The target is an anti-sigma factor antagonist from Pontibacter, and the sequence used here may be just one domain of it. Its site is mostly helical, with a few loop residues, and the binder is a 93-residue minibinder.

Target: MKKKTEEYSAQDFLVKVEQLDKVAVIRLAGELDANTAVAADDALSKAVMAAFEYLLIDCQDLRYISSAGVGVLLSSLHACTEKKIQIIFCGLQPKIKNVFAILGLENIITQTATREEALQYAASSAKPPLK

Starting binder: NDDDDSDRRRRRRRLEELLERFFELFEDGGDDDDLVEVFEEFVDDLLDEEARELLIEFFEEFLYDKKNGGDSRQFRFAAPAIIFLFIRVAERQ

Binder helices 3 and 4 face the target around A34 to D42, Y64 to H78 and N98 to I108. Every structure and outcome below is computed, and none has been measured in a lab. Each variant is compared with the parent sequence, meaning the best design so far. Residues belong to the binder unless marked as the target's.

## Variant 1: F42I/P80R

Neither F42 in helix 2 nor P80 in helix 4 has a consistent target contact. The pair is predicted to be beneficial and enters the parent sequence. R80 now rests against target L74, while I42 stays off the interface. Removing a proline may also steady helix 4, though neither substitution is tested alone.

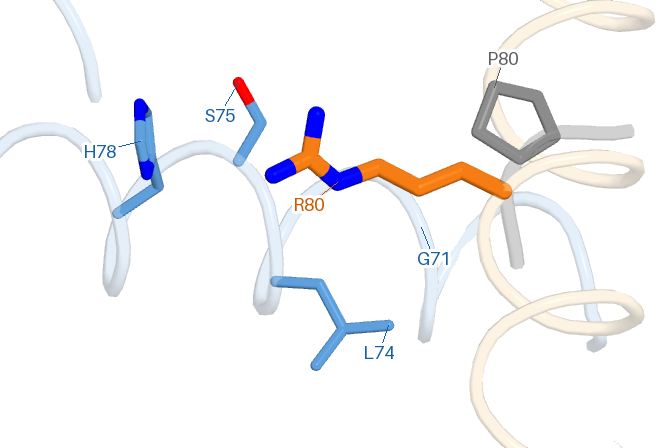
P80R, with the old side chain in gray, the new one in orange, and target G71, L74, S75 and H78 in blue. Here and below, any dashes link polar atoms that lie close in one sampled model; only those that persist from model to model count as bonds in the text.

## Variant 2: F58K/D65S

In helix 3, F58 lies against target S67 and V70, and D65 against target A34. Changing both is expected to hurt badly. K58 hydrogen bonds to the backbone of target I65, S65 only grazes target A34, and E61 loses a hydrogen bond to target S67. Lysine is probably a poor replacement for a ring covering nonpolar surface, but D65S may contribute.

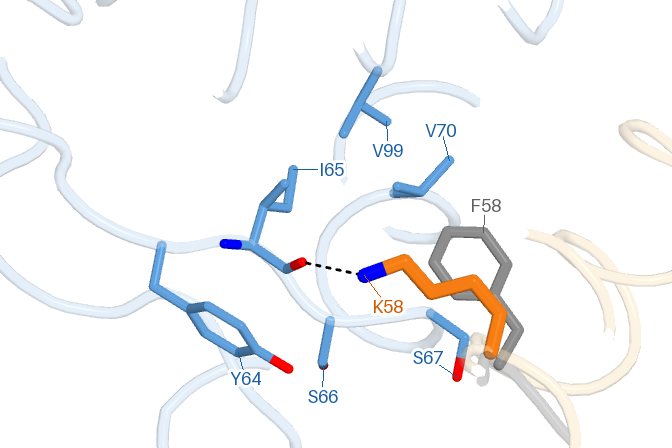
F58K beside target I65, S67 and V70.

## Variant 3: E61L/Q74L

E61 in helix 3 hydrogen bonds to target Y64 and S67 and touches target S66. Q74 in helix 4 bonds to the backbone of target A34. The variant is predicted to be strongly deleterious, and the binder cannot be placed reliably. A leucine side chain can make none of those bonds, which may be the problem at one position or the other.

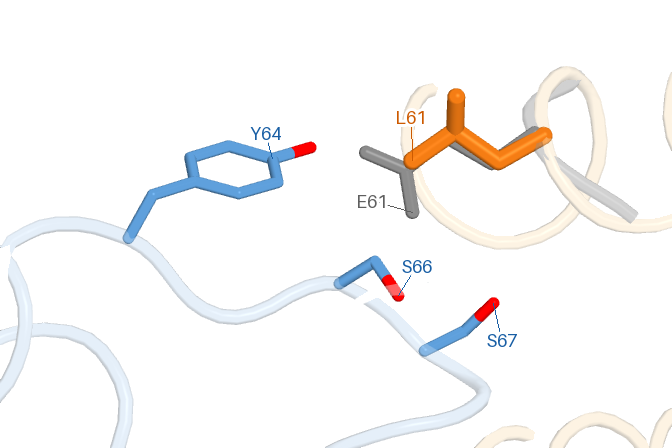
E61L with target Y64, S66 and S67.

## Variant 4: L55R

L55 sits in helix 3 without a lasting target contact. Arginine here is expected to hurt severely. No dependable binding arrangement emerges, so contacts cannot explain the result. The leucine may support the binder's own packing, where a charge would be costly.

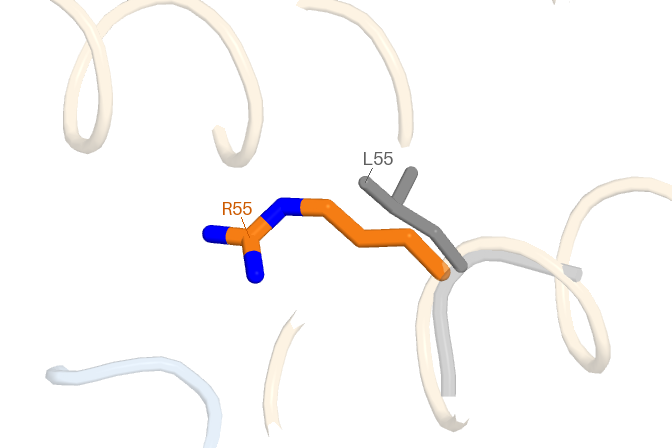
L55R, with no target residue near enough to draw.

## Variant 5: E50M

E50 in helix 3 hydrogen bonds to target N98 and leans on target I102. The substitution is predicted to be neutral, and the parent sequence stays. M50 keeps only the contact with target I102, suggesting that the hydrogen bond is dispensable or that nonpolar contact makes up for it.

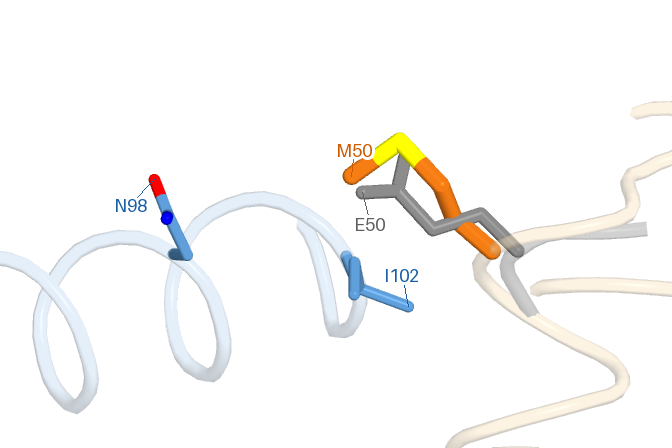
E50M next to target N98 and I102.

## Variant 6: F58T/F84E

F58 covers target S67 and V70, while F84 in helix 4 meets target L74, L103 and L105. This combination is predicted to be highly deleterious and leaves the binder's position uncertain. Glutamate should be unwelcome among leucines, and threonine covers much less than phenylalanine, so either could be responsible.

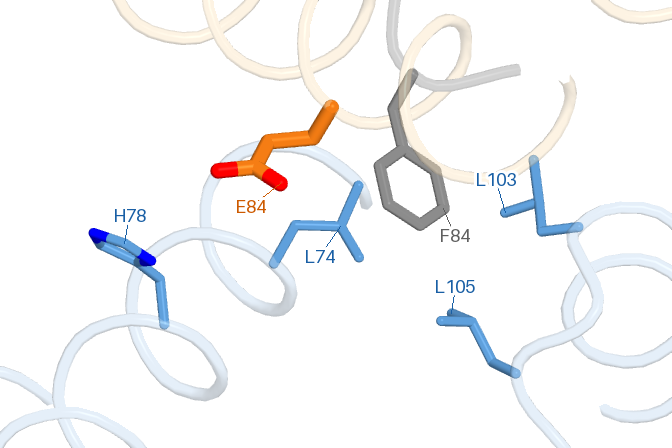
F84E among target L74, H78, L103 and L105.

## Variant 7: L54E/E61D

L54 in helix 3 touches target V99 and I102, and E61 bonds to target Y64 and S67. Together the substitutions are expected to hurt. E54 lies against target I102 and L103, D61 holds only target Y64, and several neighboring contacts shift. Aspartate seems too short to reach both partners, while E54 brings a charge to a hydrophobic patch.

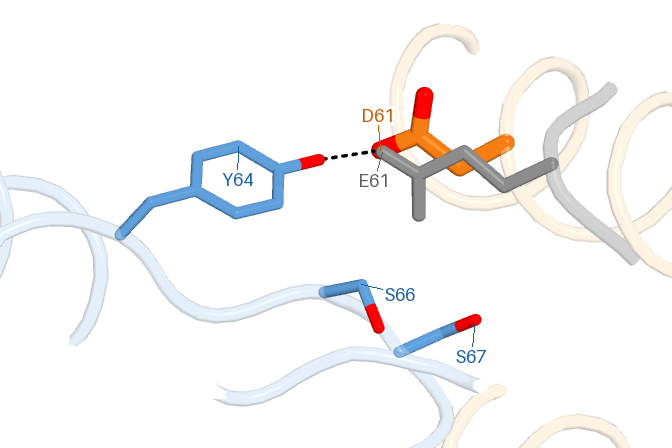
E61D facing target Y64, S66 and S67.

## Variant 8: E61Y/A81S

This variant replaces E61, the partner of target Y64 and S67, along with A81, which sits in helix 4 against target S67 and V70. A strongly deleterious effect is predicted. With no trustworthy model of the complex, I can only suggest that tyrosine fails to reproduce glutamate's bonds, or that serine adds unwanted polarity to a tight spot.

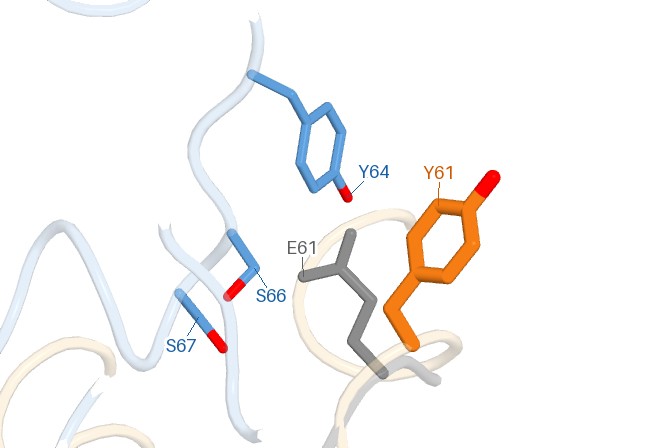
E61Y near target Y64, S66 and S67.

## Variant 9: E50W/E57Y

E50 contacts target N98 and I102, while E57, also in helix 3, just brushes target Y64. The two aromatics are expected to hurt. W50 still touches target I102, Y57 hydrogen bonds to target Y64, and R80 gains a bond to target S75. The bond to target N98 goes, but E50M loses it harmlessly, so the contacts offer no clear explanation.

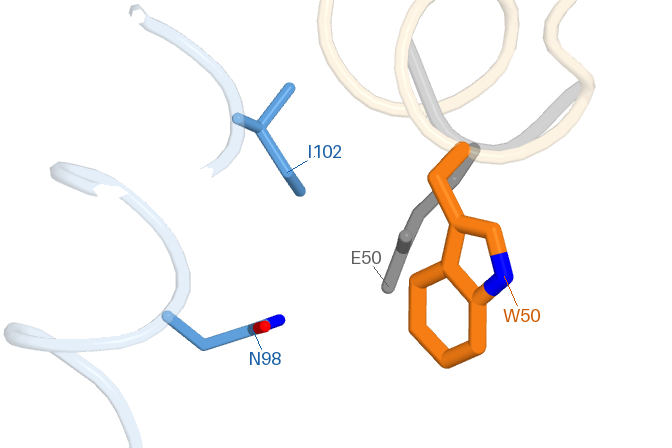
E50W with target N98 and I102.

## Variant 10: R73L/F77D

In helix 4, R73 touches target V38 and forms salt bridges with target D41 and D42. F77 lies across target D41, A68, G71 and V72. Replacing both is predicted to be very deleterious. L73 hardly reaches target D41, and D77 keeps only target G71 and V72. The likely trouble is some mix of lost salt bridges, lost aromatic packing and a new negative charge beside an acidic patch.

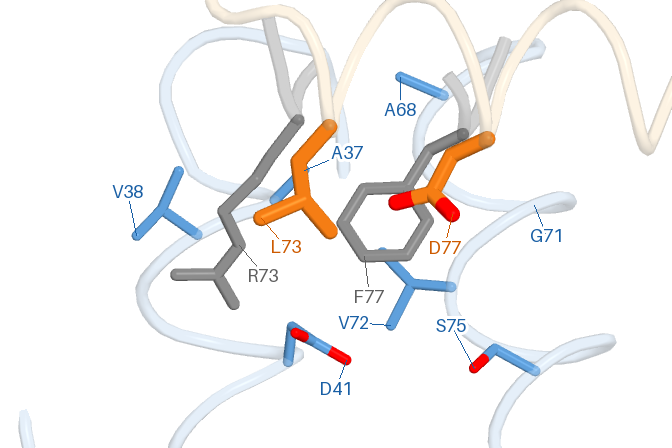
R73L and F77D with target V38, D41, A68, G71 and V72.

## Variant 11: Q74L/A78V

Q74 bonds to the backbone of target A34, and A78, a helical turn away, meets target S67 and A68. The predicted effect is neutral, so neither is kept. L74 touches target A34 without the bond, and V78 touches target A68. Since Q74L is tolerated here, E61L becomes the likelier cause of the drop in variant 3.

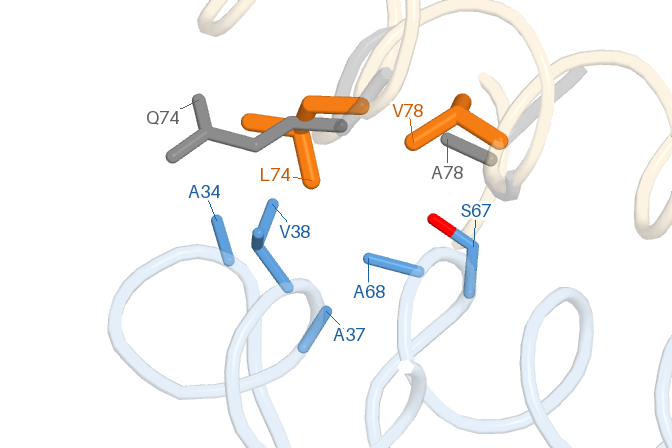
Q74L and A78V beside target A34, V38, S67 and A68.

## Variant 12: R80Y/F84V

R80 rests on target L74, and F84 on target L74, L103 and L105. This pair is expected to make little difference and is not carried forward. Y80 spreads over target G71, L74 and S75, while V84 retains only target L74. A gain may offset a loss, or both substitutions may simply be tolerated.

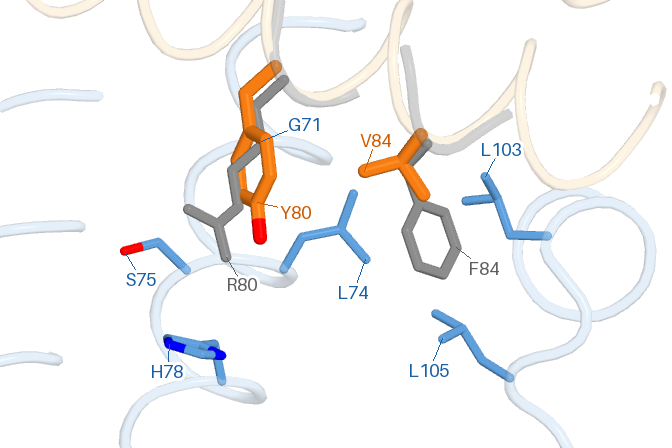
R80Y and F84V with target G71, L74, S75, L103 and L105.

## Variant 13: Q74F

Q74, which touches target A34 and bonds to its backbone, now changes alone. Phenylalanine is expected to hurt a great deal. F74 contacts target A34 and A68, and L54 picks up target L103. Leucine also gives up the hydrogen bond in the neutral variant 11, so the ring's bulk is the more plausible cause.

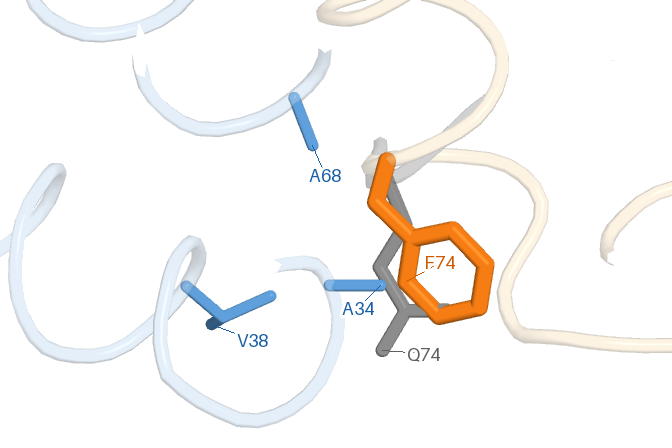
Q74F near target A34, V38 and A68.

## Variant 14: E57A/R88Q

E57 makes only glancing contact with target Y64, and R88 in helix 4 lies against target L103. The pair is expected to help, and both join the parent sequence. A57 has no regular target contact and Q88 still meets target L103, so contacts do not account for the gain. Alanine's preference for helices or the altered charges might.

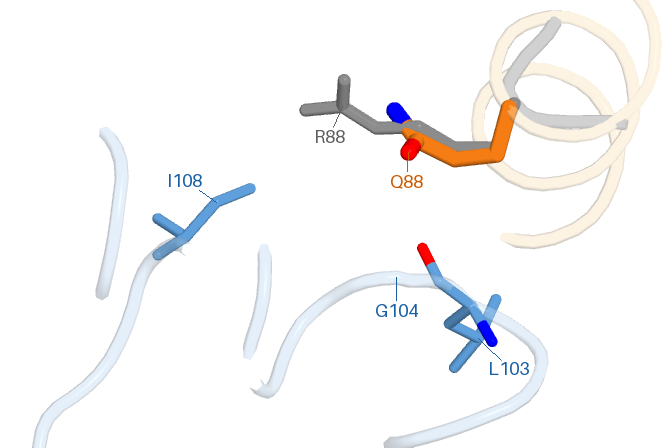
R88Q beside target L103, G104 and I108.

## Variant 15: R92Q

R92, at the end of helix 4, hydrogen bonds to the backbone of target I102. Glutamine is predicted to be deleterious. Q92 makes no persistent contact with the target, probably because it lacks arginine's reach.

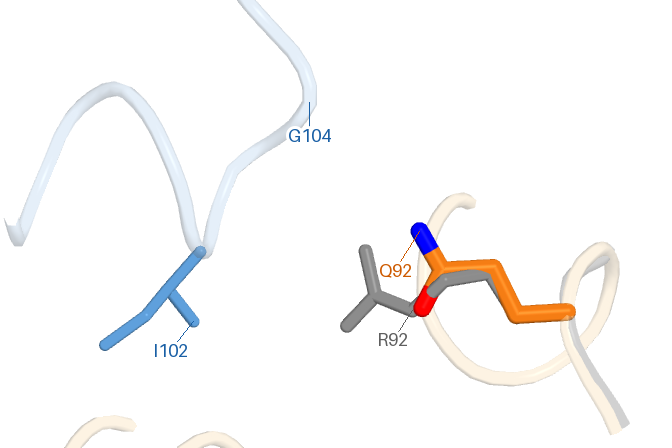
R92Q with target I102 and G104.

## Variant 16: A78I

A78 sits against target S67 and A68. Isoleucine is predicted to be neutral, leaving the parent sequence unchanged. I78 touches target A68 alone, and Q74 loses its bond to target A34. As with valine, there appears to be room for a branched side chain but no net reward.

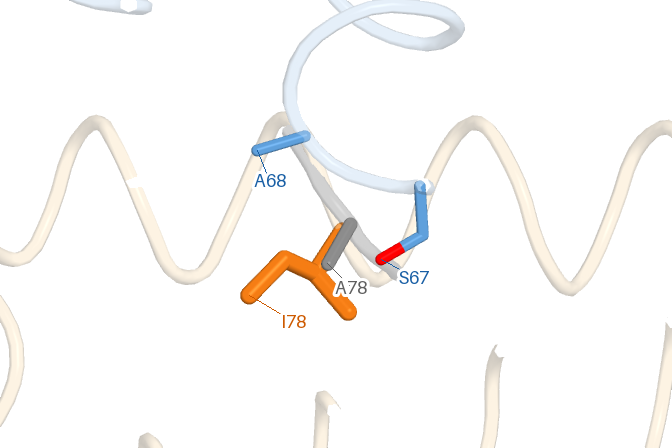
A78I next to target S67 and A68.

## Variant 17: Q74V

In the parent sequence, Q74 still touches target A34 and bonds to its backbone. Valine is predicted to be beneficial and is carried forward. V74 keeps the contact without the bond, and D71 in the preceding loop now meets target V38. A compact nonpolar group may let this end of the helix settle better, consistent with leucine being tolerated and phenylalanine disfavored.

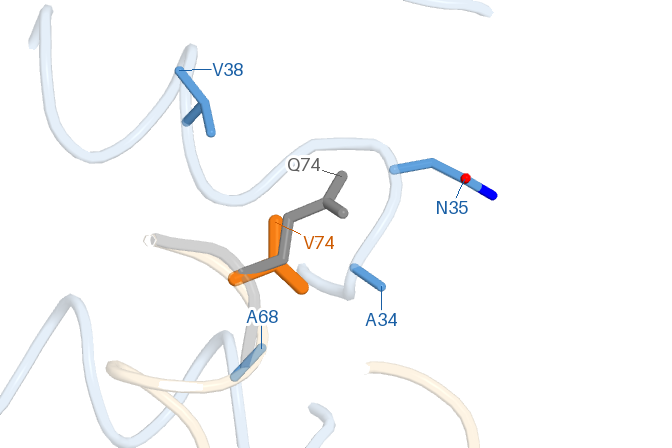
Q74V among target A34, N35, V38 and A68.

## Variant 18: E50D/L55R

E50 now touches only target I102, and L55 has no stable target contact. These substitutions are expected to hurt greatly. Neither new residue engages the target, E61 loses hydrogen bonds to target Y64 and S67, and D71 leaves target V38. L54 and F58 gain target L103, hinting that helix 3 shifts. Given variant 4, L55R could be enough to explain the result.

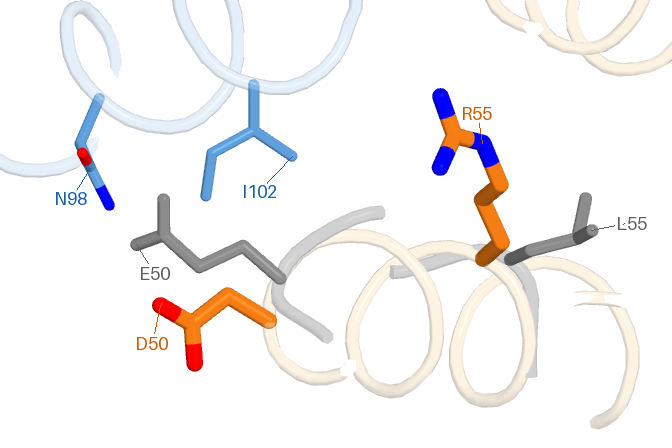
E50D and L55R with target N98 and I102.

## Variant 19: L54V/L55R

L54 lies against target I102, while its neighbor L55 stays off the interface. The prediction is strongly deleterious. V54 keeps target I102 and R55 skims it. Among other rearrangements, E61 loses a bond to target S67 and F84 leaves target L103. Every variant containing L55R fares very poorly, so little can be concluded about L54V.

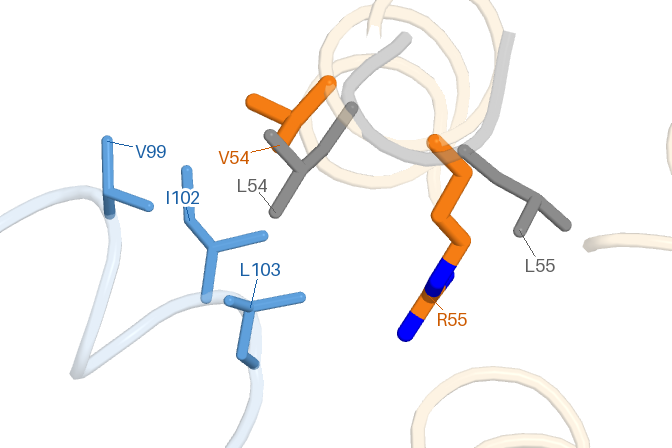
L54V and L55R near target V99, I102 and L103.

## The best design and what the target favors

The best design is variant 17, which carries F42I/E57A/Q74V/P80R/R88Q. It is predicted to be far better than the starting binder, and its interface is modelled with confidence.

Final binder: NDDDDSDRRRRRRRLEELLERFFELFEDGGDDDDLVEVFEEIVDDLLDEEARELLIAFFEEFLYDKKNGGDSRVFRFAARAIIFLFIQVAERQ

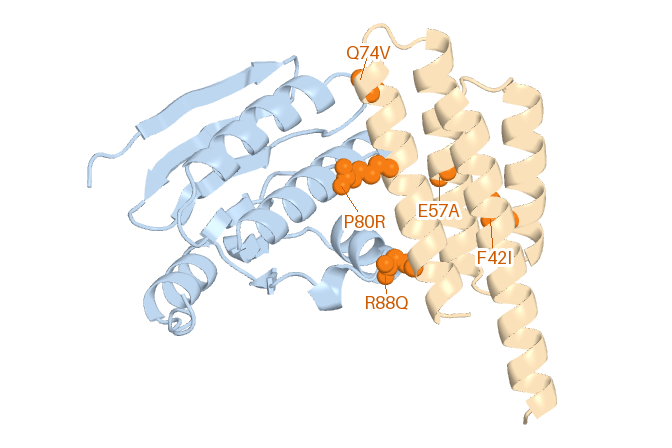
The final complex, with the target in pale blue, the binder in pale orange and side chains that differ from the start as orange spheres.

The predictions favor a hydrophobic center. F58 and A81 cover target S67 and V70, F77 lies over target A68, G71 and V72, and L54, F84 and L85 share the patch formed by target L74, I102, L103 and L105. Variants that put charged or polar residues here fare worse, although each includes another substitution and L85 is never varied.

Around that center, the models prefer long polar side chains: glutamate at 61 for target Y64 and S67, arginine at 73 near target D41 and D42, and arginine at 92 for the backbone of target I102. Only R92 is tested alone. Position 74 does best with a compact valine against target A34, while 78 tolerates alanine, valine or isoleucine and 50 accepts methionine. F42I/P80R and E57A/R88Q are supported only as pairs.

The predictions argue against phenylalanine at 74, shortening or replacing E61, and adding charge to the hydrophobic center. They also favor keeping leucine over arginine at 55, even though that leucine makes no consistent contact with the target.